# Substitutions in a minibinder against an EthD domain-containing protein

The target was an EthD domain-containing protein from Pseudomonadota.

Target sequence: MLKMTMLVRRLPSLDHDEFDRYWREAHGPLVTRLALPLRIRRYVQTTVDAGDPVQDALRQARGTLAVDFDGLGELWWDSLDDYRAVRSTPEGLAAVAEVTADERRFVDLSRSCLWFGIERPMIG

Starting binder sequence: NFSGMSRAEKETLLDILAEALIDLFEERLELKDSGGDEDAIERVENMIEEVAKAYAELIRELEKEQ

This is the structural model for those sequences.
């Protein structure tokens, strides 16, 4: 399967709770309703829990950087060909445009990034 | 409508149509958020349909050109 991961930073005008609520309650349901024309097989939102003392202790013990983003969006397609096929129909194109327009309501795209990946299941 | 355009011109037109489609959905969101005029929303939805059809037709043209 093809996986797309997006590292998400919120618009400067939103606090984290406003960002999380819009993502969960507006954007998530929109993507879910459009999953068929978008050919999305799985969609997962992961927010950053910045206040967990176990996480802070782990970060210090491992010597990793502090998190400086707001969340990860993860989406799966059967293949790159399936991803590209979305753009071959008016319904798929409209779905892409609608999701993109909504994304601009809460995501700072100029400070976010995305990439395609292939999962390597090591456990499970 | 696409006859006489180079491949590069068609690819530029794809980008223009894609951005126009996003702009139309942004306008639709704004109209709905403001408790918007149903006639204005319908006009935007009709334009969305037409732009999406034009994009799909242009994709088919580019695929034929290989």

All structures and binding outcomes described here came from computation rather than experiment.

## The second helix and target P90

Step 1 made A56->T/L58->V in the binder's second helix. A56 rested against target P90, while L58 had no lasting contact with the target. The variant outperformed the starting design in silico and became the baseline. T56 still met P90, V58 stayed out of the interface, and on the first helix binder R28 gained a salt bridge to target E98. Threonine may fit against the proline ring more fully than alanine, but neither substitution was tested alone.

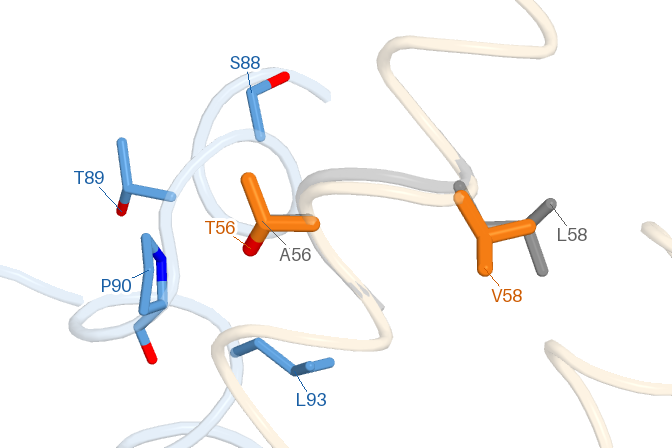
A56->T/L58->V with target S88, T89, P90 and L93, showing old side chains in gray, new ones in orange and target residues in blue. In every panel, a dashed line is a polar contact in that particular model; only those that persist from model to model count as bonds in the text.

## Along the target helix, from P90 to R105

Step 2 tried L29->F/Y55->N, one substitution on each helix. L29 lay against target A101, D102 and R105, and Y55 covered target L93. By the model, this design was far less likely to bind than the baseline, and it could not be placed reliably on the target. A short, polar asparagine would plausibly cover leucine poorly, though the added bulk at position 29 could also have contributed.

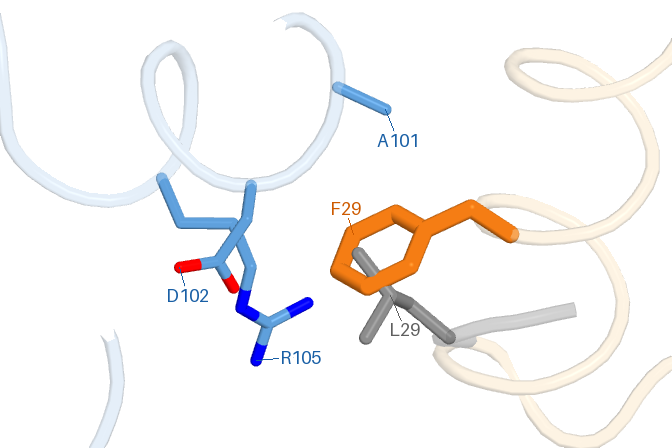
L29->F beside target A101, D102 and R105.

In step 3, E19->S/K53->Q replaced a first-helix glutamate that paired with target R104 and a second-helix lysine that had no steady partner. The result underperformed the baseline in silico. S19 lost touch with the target, while Q53 came to lie against target P90. Serine is short and uncharged, so the likeliest reading is that the lost salt bridge was worth more than the new contact.

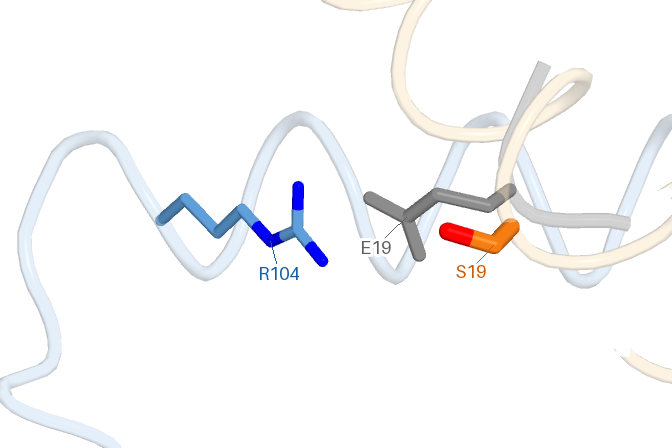
E19->S with target R104.

Step 4 combined F25->H/L29->F, a turn apart on the first helix. F25 sat over target A94, A97 and E98, next to the contacts of L29 with target A101, D102 and R105. This pair underperformed badly in silico, leaving no trustworthy bound structure. Alanines on a helix offer a low, nonpolar surface that a phenyl ring can cover, and the smaller, more polar histidine probably suited it less. F29 remained a possible cause as well.

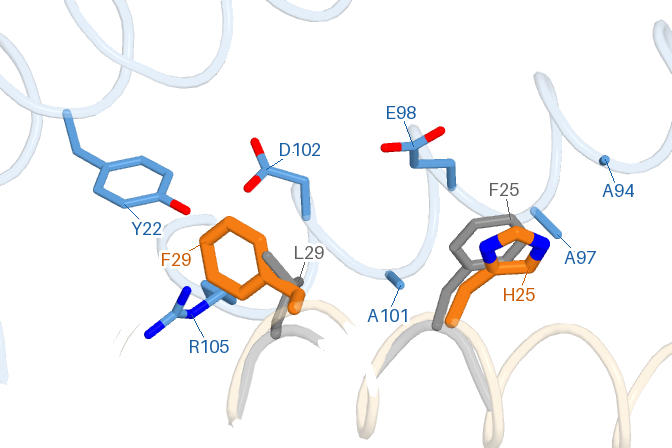
F25->H/L29->F laid onto the baseline's pose, with target residues including A94, A97, E98, A101 and R105.

Step 5 was E19->D/F25->Y, shortening the acid that reached target R104 and adding a hydroxyl to the ring on target A94, A97 and E98. Binding became much less likely, by the model, and no dependable complex emerged. Even conservative changes can be costly: aspartate may have fallen short of the arginine, or the hydroxyl may have lacked room or a hydrogen-bond partner.

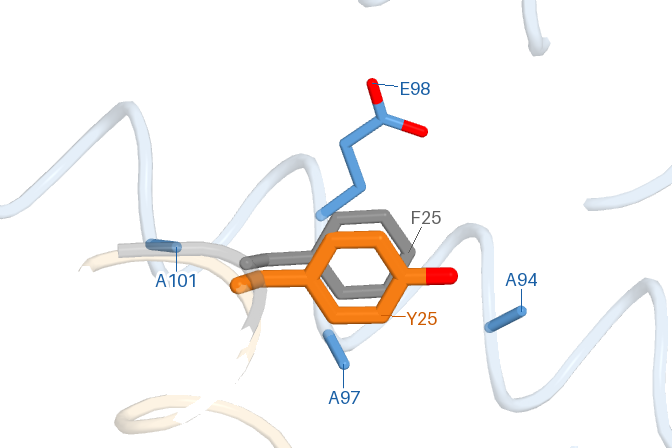
F25->Y near target A94, A97, E98 and A101.

With E26->M/D33->G, step 6 removed two acids from the first helix. E26 touched target A101 and formed a salt bridge with R104, and D33 paired with target R105. The baseline outperformed this variant by a wide margin in silico. Its position on the target was uncertain, but neither replacement can balance an arginine's charge. Glycine also tends to destabilize helices, which may have added to the loss.

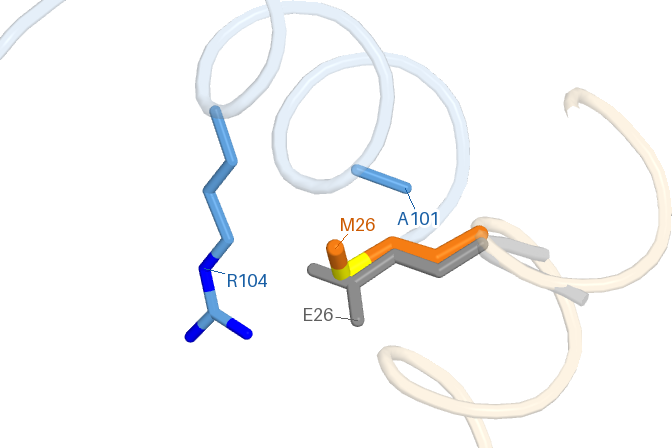
E26->M superimposed on the baseline's pose, with target A101 and R104.

Step 7 introduced F25->V/K53->E. The phenylalanine covered target A94, A97 and E98, whereas the lysine made no persistent contact. The design was far less likely to bind, by the model, and yielded no reliable contacts to inspect. Valine has much less reach than phenylalanine and is a poorer helix former, so it probably left the alanine patch partly bare. The effect of reversing the charge at position 53 could not be separated from that.

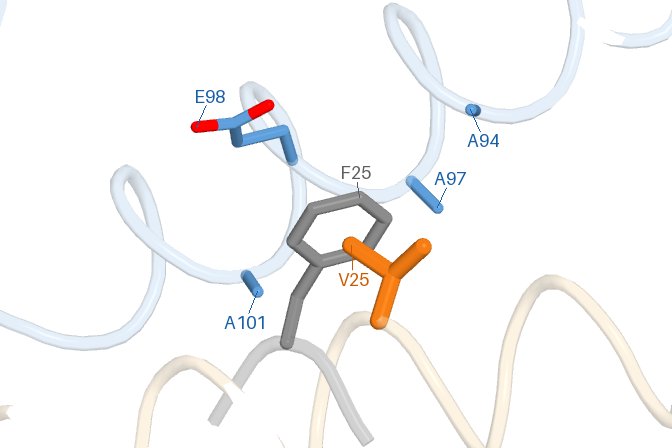
F25->V with target A94, A97, E98 and A101.

## Around the target's T89 turn and the adjoining helix

Step 8 paired N1->S/T56->V. N1, in the binder's terminal loop, had no steady target contact, and T56 leaned on target P90. In silico the variant performed about level with the baseline, so neither substitution was kept. S1 remained uninvolved, and V56 touched target S88 and T89 as well as P90. Valine and threonine have nearly the same shape, which suggests that size mattered more here than the hydroxyl.

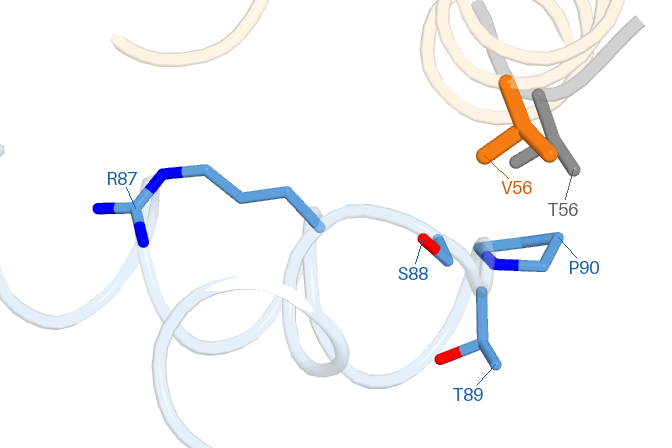
T56->V beside target R87, S88, T89 and P90.

Step 9, R28->H/T56->W, changed the arginine paired with target E98 and the threonine against target P90. It underperformed the baseline heavily in silico, with no convincing docked arrangement. Tryptophan may simply have been too large for a site that had accommodated alanine, threonine and valine. Histidine, shorter than arginine and mostly neutral, would also be a poor partner for E98.

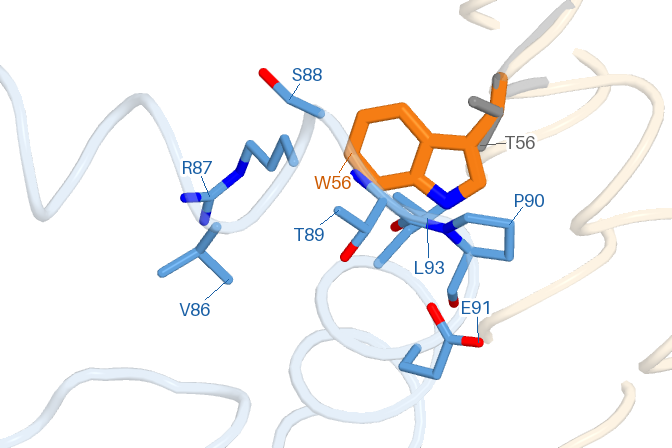
T56->W laid onto the baseline's pose, with target residues including R87, S88, T89 and P90.

In step 10 the substitutions were A52->Y/K53->R, neighbors on the second helix. A52 sat against target P90, and K53 had no regular partner. The model made this variant much less likely to bind and gave it no clear placement. Since arginine preserves the lysine's charge, suspicion falls mainly on tyrosine, whose ring could have wedged the helix away from a surface previously met by a methyl group.

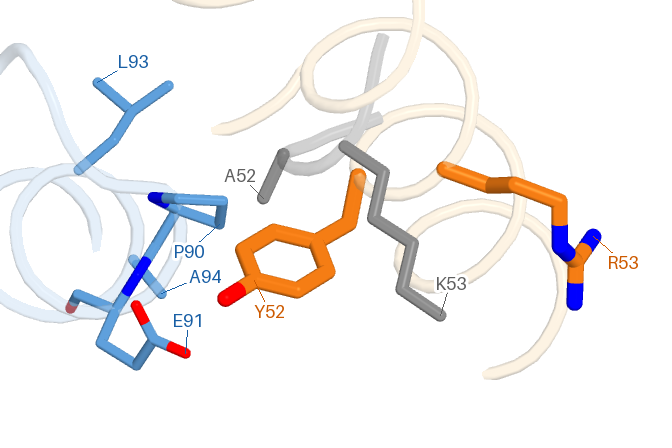
A52->Y/K53->R near target P90, E91, L93 and A94.

## The target's alanine patch and its flanks

Step 11 put charges on the first helix with F25->R/L29->E. The old side chains together covered target A94, A97, E98, A101, D102 and R105. In silico the variant fell far below the baseline, and its bound geometry was unresolved. Although target E98 and R105 offered opposite charges nearby, any pairing apparently could not make up for losing hydrophobic cover over the alanines.

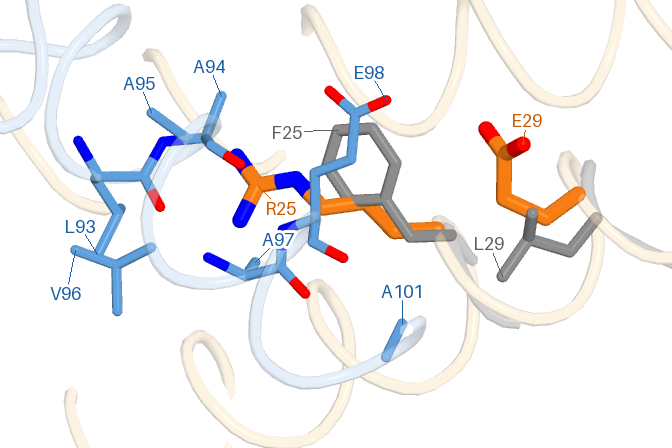
F25->R/L29->E overlaid on the baseline's pose, with target residues including A94, A97, E98 and A101.

Step 12 made L21->A/L29->F, both on the first helix. L21 contacted target L93 and A97, and L29 contacted target A101, D102 and R105. This design was more likely to bind, by the model, and both substitutions entered the baseline. A21 only grazed A97, F29 kept the leucine's partners, and the salt bridge from binder R28 to target E98 disappeared.

Those contacts do not readily explain the gain. They do show that F29 could be accommodated, which points toward N55 and H25 as the trouble in steps 2 and 4. However, both of those designs still had L21, and the larger ring might have needed a smaller residue there to let the helix settle.

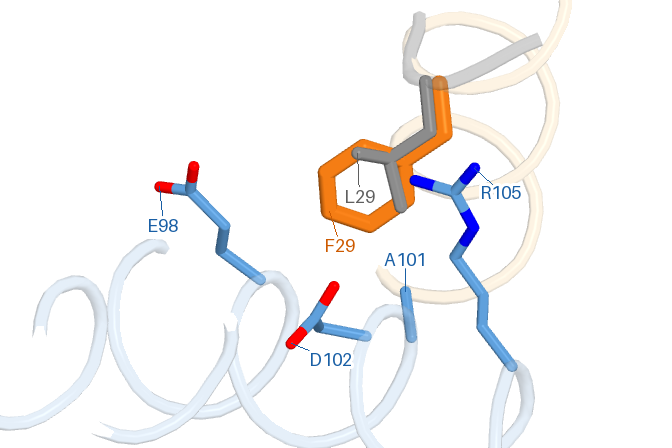
L29->F with target E98, A101, D102 and R105.

Step 13 tested F25->I/E26->Y, replacing the ring over target A94, A97 and E98 and the glutamate that met target A101 and R104. The variant greatly underperformed the new baseline in silico, and no credible complex was predicted. Isoleucine is hydrophobic but lacks a flat aromatic face, and tyrosine cannot reproduce the salt bridge to R104. Either loss could have been responsible.

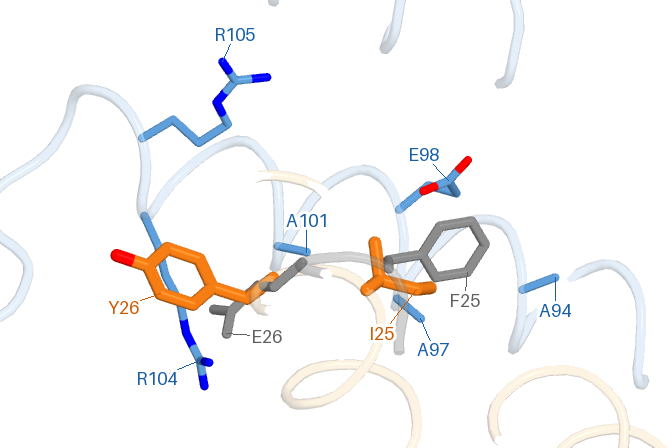
F25->I/E26->Y beside target A94, A97, E98, A101, R104 and R105.

Step 14 applied A21->Y/I59->Q to two lightly engaged positions: A21 brushed target A97, and I59, on the second helix, just reached target R87 and S88. By the model, binding was far less likely, with the binder's placement left in doubt. Position 21 had accepted leucine and alanine, so a rigid tyrosine may have crowded the target helix. Glutamine at position 59 may also have removed useful nonpolar surface.

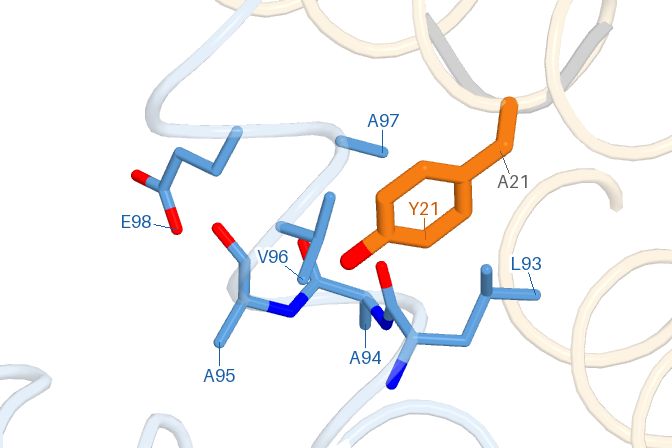
A21->Y laid onto the baseline's pose, with target residues including L93, A94, A97 and E98.

## The edges and center of the interface

Step 15 altered opposite ends of the interface with D33->E/I59->F. D33 formed a salt bridge with target R105, while I59 made only glancing contact with target R87 and S88. The variant outperformed the baseline in silico and replaced it. F59 settled against R87 and S88, and binder R60 gained a hydrogen bond to the S88 backbone.

At the other end, E33 had no steady contact, and binder F29 let go of target A101 and D102. Closer engagement around S88 plausibly outweighed these losses, since an aromatic ring can lie along an arginine side chain. Still, F59 was not tested without E33.

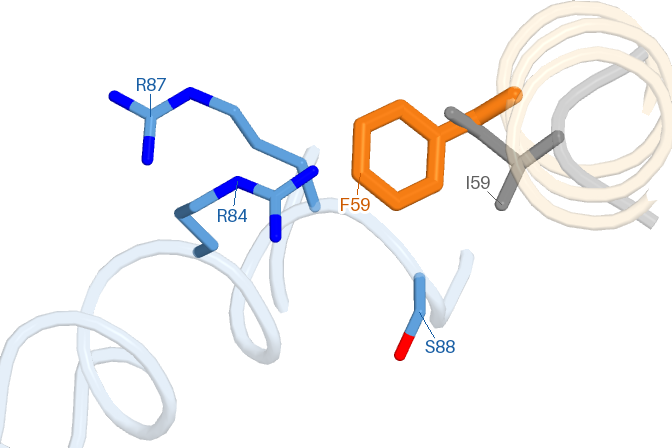
I59->F near target R84, R87 and S88.

Step 16 repeated F25->V/K53->E on this updated baseline. F25 still covered target A94, A97 and E98, and K53 now touched target P90. The design was less likely to bind, by the model, and was set aside, though the drop was smaller than in step 7. V25 contacted target A97, E98 and A101 but no longer A94, while E53 stayed against P90. Valine again seemed too small for the patch, though the charge reversal may have contributed. The substitutions kept since step 7 may have helped hold the binder in place.

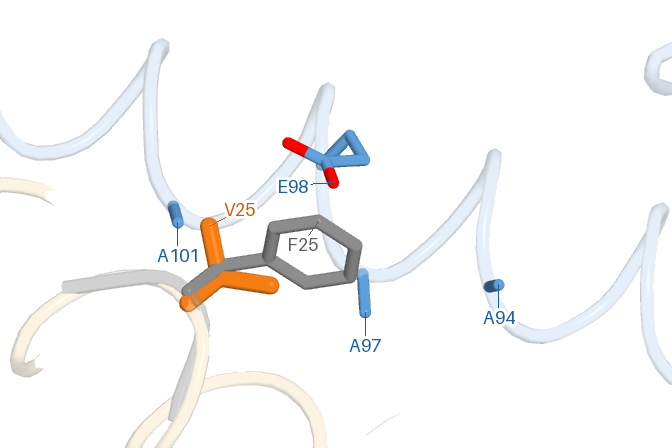
F25->V shown against target A94, A97, E98 and A101.

## The whole interface

The best design came from step 15 and carried L21->A/L29->F/D33->E/A56->T/L58->V/I59->F. It far outperformed the starting design in silico, and its interface was predicted with confidence.

Final binder sequence: NFSGMSRAEKETLLDILAEAAIDLFEERFELKESGGDEDAIERVENMIEEVAKAYTEVFRELEKEQ

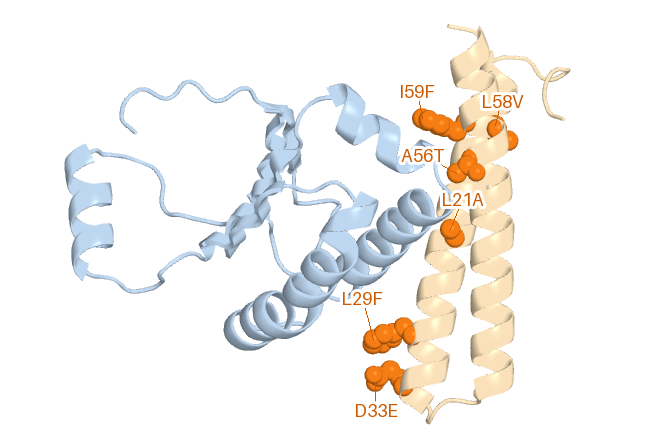
The final complex, with the target in pale blue, the binder in pale orange and side chains that differ from the start as orange spheres.

On the binder's first helix, the predictions favored a hydrophobic center bordered by acids. F25 covered target A94, A97 and E98, and every variant that replaced it underperformed, although each carried a second substitution. Binder I22, never varied, lay against target A97, T100, A101 and R104. Glutamates at binder positions 19 and 26 paired with target R104, and F29, kept together with the small A21, rested on target R105. The salt bridges from binder positions 28 and 33 appeared dispensable.

On the second helix, the predictions favored small side chains such as A52 and T56 against target P90. Aromatics suited the neighboring surface, with Y55 on target R87 and L93 and F59 on target R87 and S88, while binder R60 hydrogen-bonded to the S88 backbone.

As far as paired substitutions can show, the changes to avoid in the binder are replacing F25, putting charges over the alanine patch, shortening or neutralizing the acids facing target R104, making positions 55 or 59 polar and nonaromatic, and placing large rings at 21, 52 or 56.